Biochemist: The target is PatD, a heterocyst frequency control protein from Spirulina subsalsa, possibly just one domain of it: MSSSPYRDGSEQFLKALITLKESIELTDPDFKQVHLHYHQLQTIVQENLSLEKLEAENLAIAPRQQSLLTEIHRTLRLLQTDVLFLQASRQKATFSQRLVLCRQRIDQLQQFCQQFLNSSP

The starting nanobody, numbered sequentially along its chain, is: QVQLVESGGGSVQAGGSLRLSCAASGSTSSIDGMAWFRQAPGKGREGVAVIIGEAIYSDAVKGRFTISQDNAKNTLYLQMNSLKPEDTAMYYCAALEAIYYGGSTTGVLTIAYWGQGTQVTVSS

The predicted pose of the binder on its target:
């Protein structure tokens, strides 16, 4: 049976957020892998969680859902910057501070995506 | 290869202003974004501002610093106003390049090149 494209995409996005979160929490993160996991988030959003794609599939998108998609796209761009700042850190104290910010950004994305899922008809 | 050279550092009293410049040369067509980082004595390197189509700032400098590029995108600037002693650091320019995975047209930015830095000292 068909499942909604944005439900499947949202579930994929939530799983990919967990994968990214786990990769930055390793004792010595491999930033090639971190960047790959971030790229997976970009791909999922562009292919499944964009207003352009949802309108092309004739899905009715309420104003609240449009706002949540906007927040997801904006917050994902901010996360790219947080990851860059995390990668540039050289001391454990600075790295730990940047890691907290990255986790907070990932948590924001999880919340926006869950709210998007909950607001679907 | 890309070479980045910072200039404009110096000493200033608290409340003052400085304008940093970063000249990029070499294979600059590969640059997809640029950023300023800083490192204070005894501390780790931290992000200050990134320009990747839009400007994004750390909370420590938001409202006081402005990142910009000229039209040729070979020179990056950082206008620093309302300087505080806490802004004392070596400031580094960084160039970002996109990495593409598979056949994707969307890249992930990574830091590809660093400048050697310019010192900013803010006295009380």

Structural biologist: All the structures and binding changes here come from computation, not from lab measurements.

Biochemist: Take T106R+L109F, in the binder's CDR3. T106 hydrogen-bonds to the target's H39 and Q46 and rests against Q42, while L109 lies on the target's Q80 and makes a backbone hydrogen bond to it. Is the predicted effect on affinity enhancing, neutral or detrimental?

Structural biologist: Enhancing, so this variant becomes the parent. R106 stretches along the target's H39, T43, Q46 and E47, hydrogen-bonding to Q46 and forming a salt bridge with E47. F109 keeps leucine's contacts. Arginine's reach and charge may explain the gain, but the swaps came together and neighboring contacts shift too.

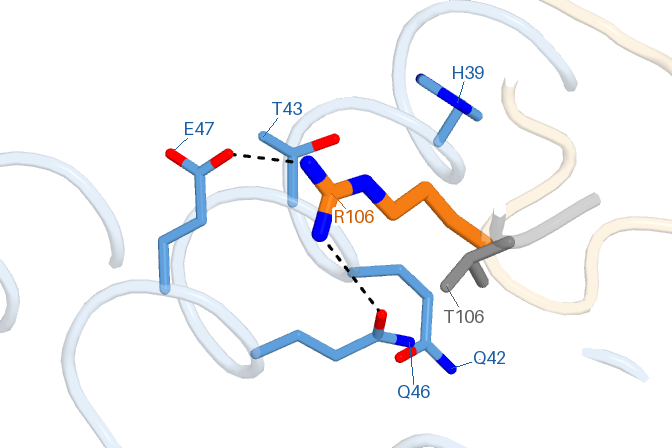
T106R beside the target's H39, Q42, T43, Q46 and E47, with the old side chain gray, the new one orange and target residues blue. Throughout, dashed lines are the polar contacts of just the one model drawn; some don't hold up in repeat predictions, and the text doesn't count them.

Biochemist: The binder's A98, also in CDR3, has no consistent contact with the target. Would A98V be expected to disrupt binding?

Structural biologist: No, it enhances predicted binding, and joins the parent. V98 makes no lasting contact either, but its neighbors rearrange. The binder's I99 now meets the target's K32, and Y100 lies against H35 and hydrogen-bonds to the K32 backbone. The binder's Y101 loses its hold on L36 and H39. The branched valine probably acts indirectly, by shaping the loop.

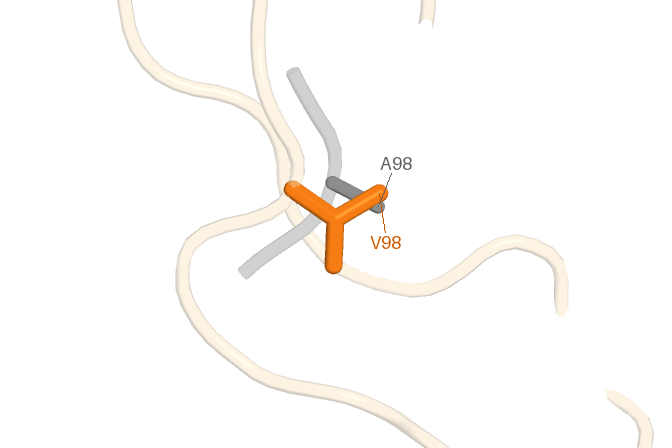
A98V, with no target residue near enough to be drawn.

Biochemist: Consider L96I+T110K in CDR3. L96 grazes the target's L84, and T110 sits against the target's H35, hydrogen-bonding to it and to Q87. Does that improve or worsen modelled binding?

Structural biologist: It worsens it greatly, leaving no reliable pose. A long, charged lysine is unlikely to reproduce threonine's short-range hydrogen bonds, though isoleucine's branching could also disturb the base of the loop.

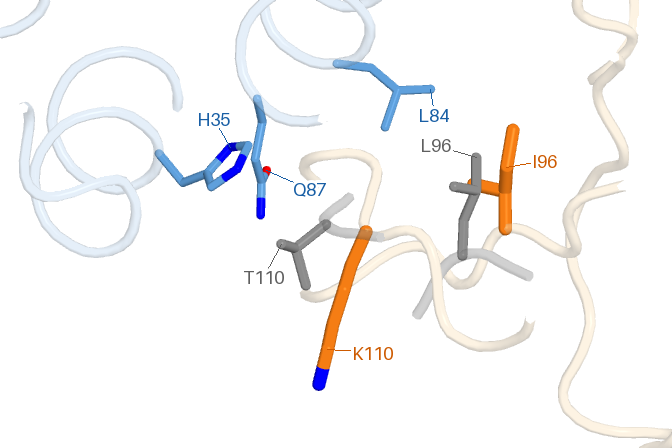
T110K and L96I, with the target's H35, L84 and Q87.

Biochemist: In I52L+I99E, CDR2's I52 only brushes the target's L84, while CDR3's I99 packs against the target's K32 and H35. How would you classify the predicted effect?

Structural biologist: Strongly detrimental, with no dependable placement of the binder. Glutamate near a lysine looks attractive, but it gives up nonpolar packing and is costly to shield from water. The reshaped side chain at 52 could be responsible too.

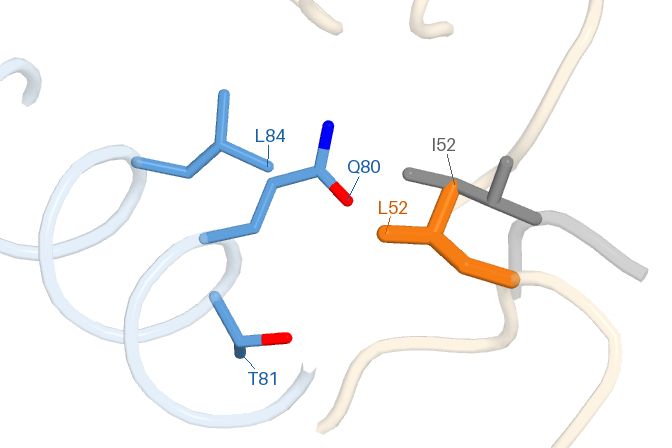
I52L, with the target's Q80, T81 and L84.

Biochemist: Now G33N+F109P. G33, in CDR1, makes no steady contact, and in this parent F109 has backbone hydrogen bonds to the target's H35 and Q80. Would binding be disrupted in the prediction?

Structural biologist: Yes, severely, and no convincing complex emerges. Proline lacks an amide hydrogen and restricts the backbone, so it plausibly breaks that pairing. Asparagine may also crowd a spot where only glycine fits.

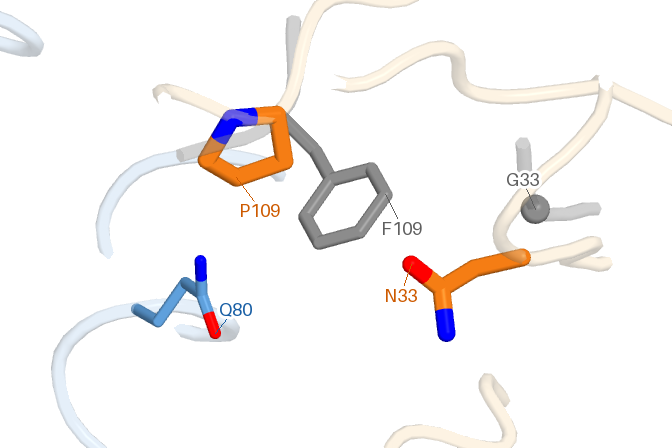
F109P and G33N, with the target's Q80.

Biochemist: CDR3's I111 nestles against the target's L84, Q87 and A88. Can you tell me whether I111L improves or worsens predicted binding?

Structural biologist: It worsens it substantially, and the pose becomes uncertain. Leucine has the same size and similar hydrophobicity but branches one carbon farther out. I infer that isoleucine's shape matters, either for fitting this patch or for holding the loop.

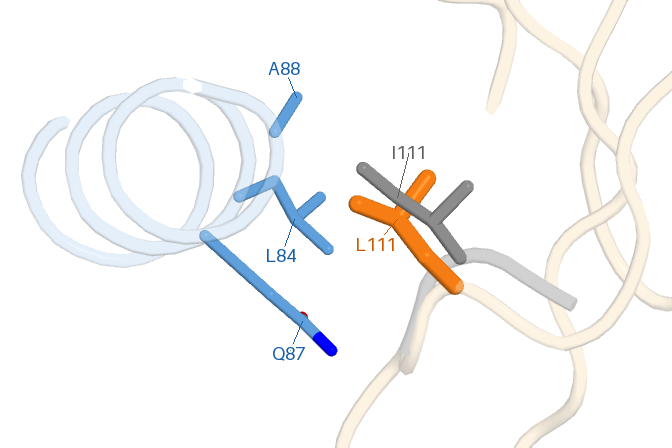
I111L, with the target's L84, Q87 and A88.

Biochemist: What about Y100F+T105S in CDR3? Y100 covers the target's H35, L36 and H39 and hydrogen-bonds to the K32 backbone, and T105 just skims the target's Q42. Enhancing, neutral or detrimental?

Structural biologist: Neutral in the prediction, so the parent stays. F100 keeps the ring contacts without the hydrogen bond, and the binder's I99 loses touch with K32. S105 leans on the target's Q42 and hydrogen-bonds to Q46. The ring seems more important than its hydroxyl, although gains at 105 could mask a loss.

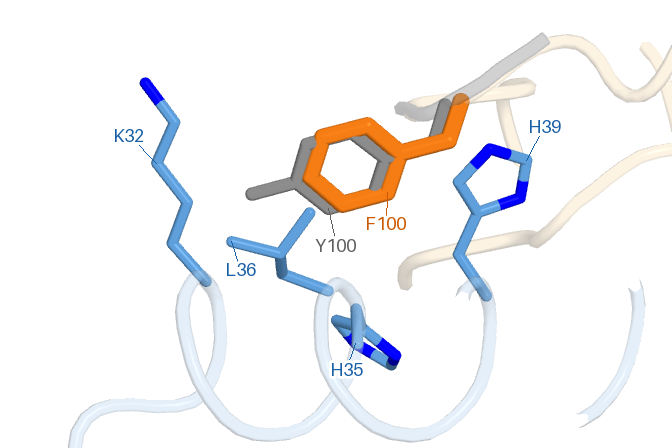
Y100F, with the target's K32, H35, L36 and H39.

Biochemist: F109E+T110D changes the binder residues that hydrogen-bond to the target's H35, Q80 and Q87. Would it disrupt the modelled interaction?

Structural biologist: Yes, badly, with no trustworthy pose left. Two adjacent carboxylates probably repel each other and give up too much hydration against these largely uncharged partners. I can't separate their effects.

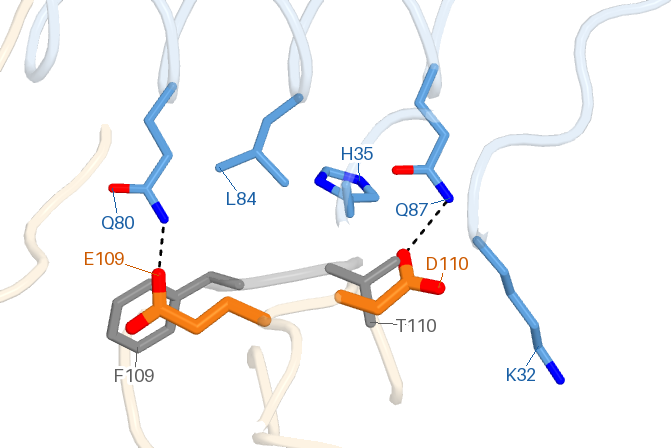
F109E and T110D, with the target's K32, H35, Q80, L84 and Q87.

Biochemist: In CDR2, V50 packs against the target's T81 and F85, and S58 makes glancing contact with F85. Is V50H+S58T expected to improve or worsen binding?

Structural biologist: It worsens it by a wide margin. H50 hydrogen-bonds to the target's T81 and still touches it, but leaves F85. T58 now packs on F85, while the binder's I56 loses the target's L78. A larger polar ring likely suits this hydrophobic patch poorly, though histidine isn't tested alone.

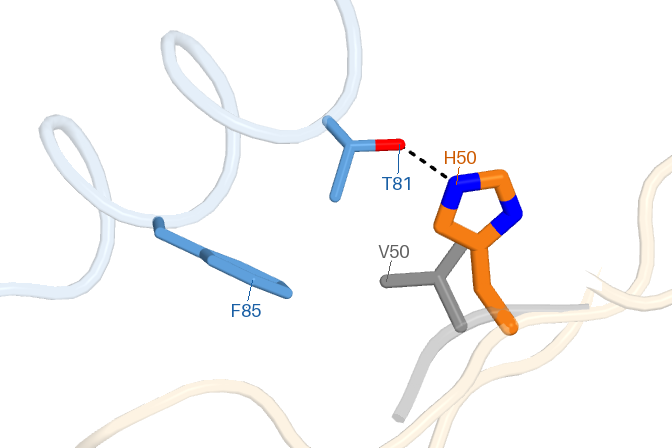
V50H, with the target's T81 and F85.

Biochemist: Then Y101L+I111L. The binder's Y101 hardly reaches the target's H39, and I111 sits on L84, Q87 and A88. Which class does the prediction put this in?

Structural biologist: Heavily detrimental, without a credible pose. I111L does that by itself, so we learn little about position 101, except that leucine there offers no rescue.

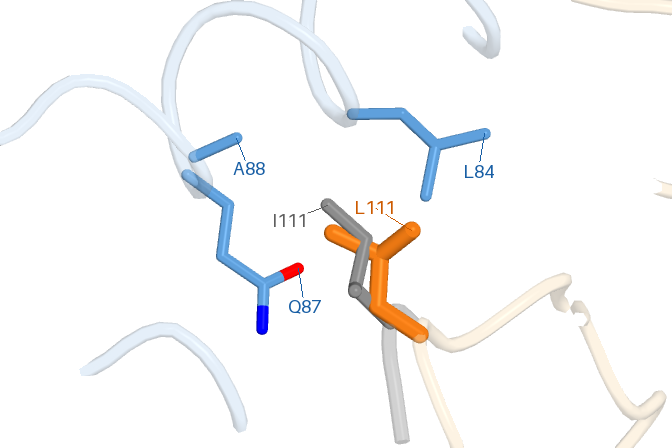
I111L, with the target's L84, Q87 and A88.

Biochemist: Would S58G, at that light CDR2 contact with the target's F85, be expected to disrupt binding?

Structural biologist: No, modelled binding looks undisturbed, and the parent keeps its serine. G58 still grazes F85, which suggests the serine side chain contributes little.

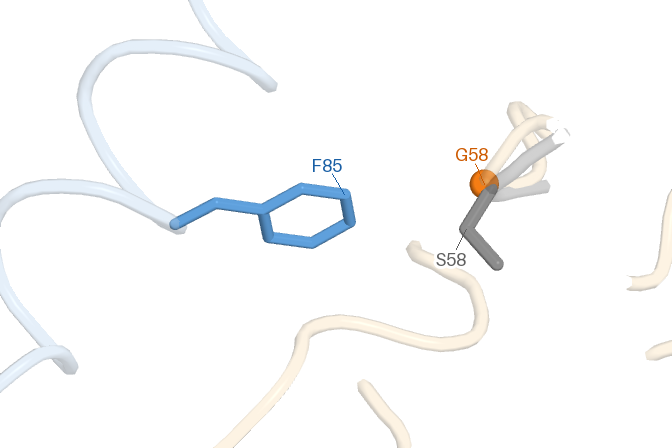
S58G, with the target's F85.

Biochemist: CDR3's G102 makes only faint contact with the target's H39 and Q46. Does G102S improve or worsen things?

Structural biologist: Neither; the prediction looks neutral, and the swap isn't kept. S102 adds a hydrogen bond to the target's Q46, but such a bond may merely replace one with water.

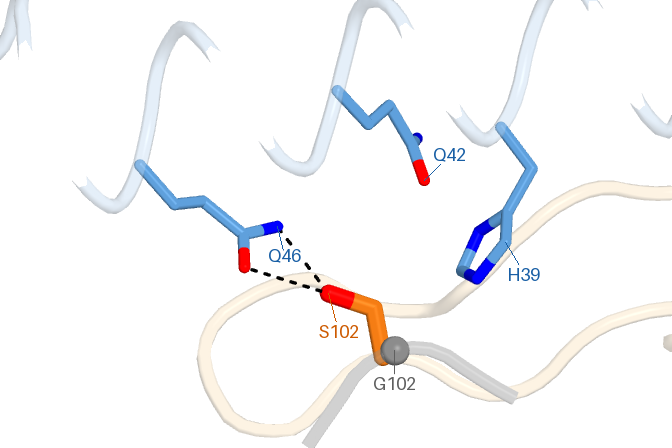
G102S, with the target's H39, Q42 and Q46.

Biochemist: S58D+Y101G alters the binder's marginal contacts with the target's F85 and H39, respectively. How do you classify its predicted effect on affinity?

Structural biologist: Enhancing, and both swaps enter the parent. D58 forms a salt bridge with the target's R98. G101 stays marginal at H39, and the binder's S104 loses a hydrogen bond to Q46. The charge pair is a plausible cause, since glycine at 58 made no real difference, but removing the tyrosine may also relax CDR3.

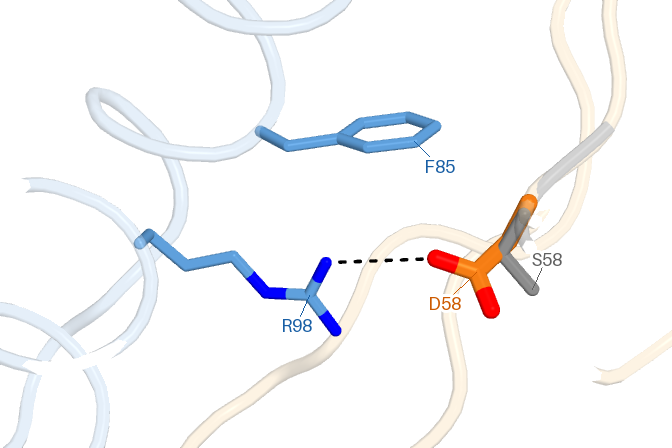
S58D, with the target's F85 and R98.

Biochemist: The binder's D58 now pairs with the target's R98, and T110 still hydrogen-bonds to H35 and Q87. Would D58G+T110L disrupt predicted binding?

Structural biologist: Yes, sharply. G58 has no steady contact, and L110 only brushes the target's L84. The binder's I111 slips off Q87 and A88, although its G107 gains a backbone hydrogen bond to Q80. Losing the salt bridge could contribute, but every variant replacing T110 fares poorly, which points to a need for its small, hydroxyl-bearing side chain.

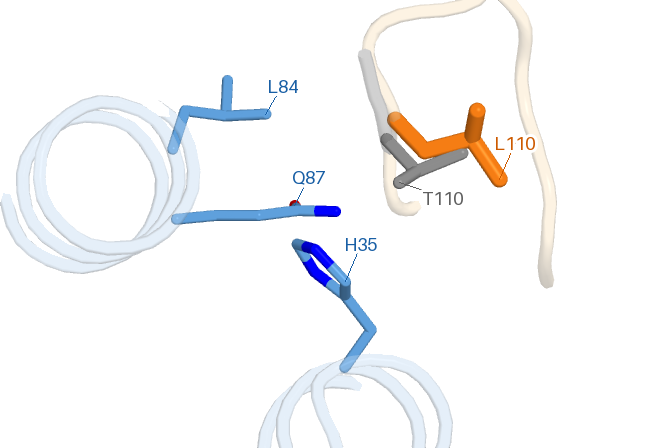
T110L, with the target's H35, L84 and Q87.

Biochemist: The binder's Y100 spans the target's H35, L36 and H39 and bonds to the K32 backbone. Is Y100K computed to improve or worsen binding?

Structural biologist: It worsens it drastically, and no pose is reliable. Phenylalanine was tolerated here, so the likely problem is losing the flat aromatic surface, perhaps compounded by a positive charge near the target's K32.

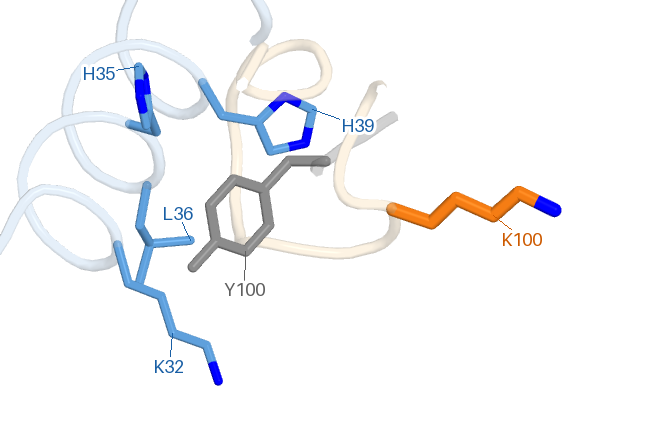
Y100K laid onto the earlier design's pose, with the target's K32, H35, L36 and H39.

Biochemist: Which design comes out best overall?

Structural biologist: The parent carrying S58D+A98V+Y101G+T106R+L109F. It has a confidently modelled interface and is predicted to bind far better than the start: QVQLVESGGGSVQAGGSLRLSCAASGSTSSIDGMAWFRQAPGKGREGVAVIIGEAIYDDAVKGRFTISQDNAKNTLYLQMNSLKPEDTAMYYCAALEVIYGGGSTRGVFTIAYWGQGTQVTVSS

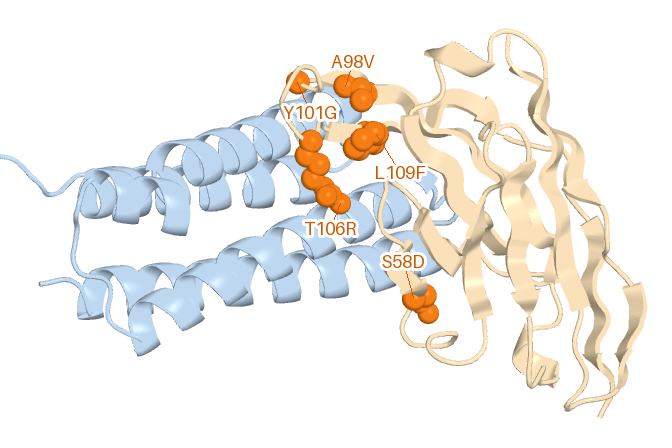
The whole final complex, with the target pale blue, the binder pale orange and side chains that differ from the start as orange spheres.

Biochemist: What does this target want from a binder?

Structural biologist: The predictions favor a closely fitted CDR3. That means an aromatic ring at 100 over the target's H35, L36 and H39, with nonpolar I99 and V108 nearby and valine at 98 apparently shaping the loop. They also favor a backbone at 109 free to hydrogen-bond, threonine at 110 for the target's H35 and Q87, and isoleucine at 111 against L84, Q87 and A88. The case for R106 is less clear, because in the final model it lies against the target's R77 instead of pairing with E47.

Elsewhere, the binder's hydrophobic F37, V50, I56 and W114 cover the target's L78, T81, F85 and A88, while its G44 backbone bonds to Q91 and T94. Acidic side chains at 54 and 58 complement the target's R77 and R98, though the binder's R45 remains near the like-charged R90.

The predictions argue against leucine at 111 and lysine at 100. With less certainty, since the swaps came in pairs, they discourage replacing T110, putting proline or glutamate at 109, and putting polar side chains at 50 or 99. An extra hydrogen bond to the target's Q46 appears to offer little.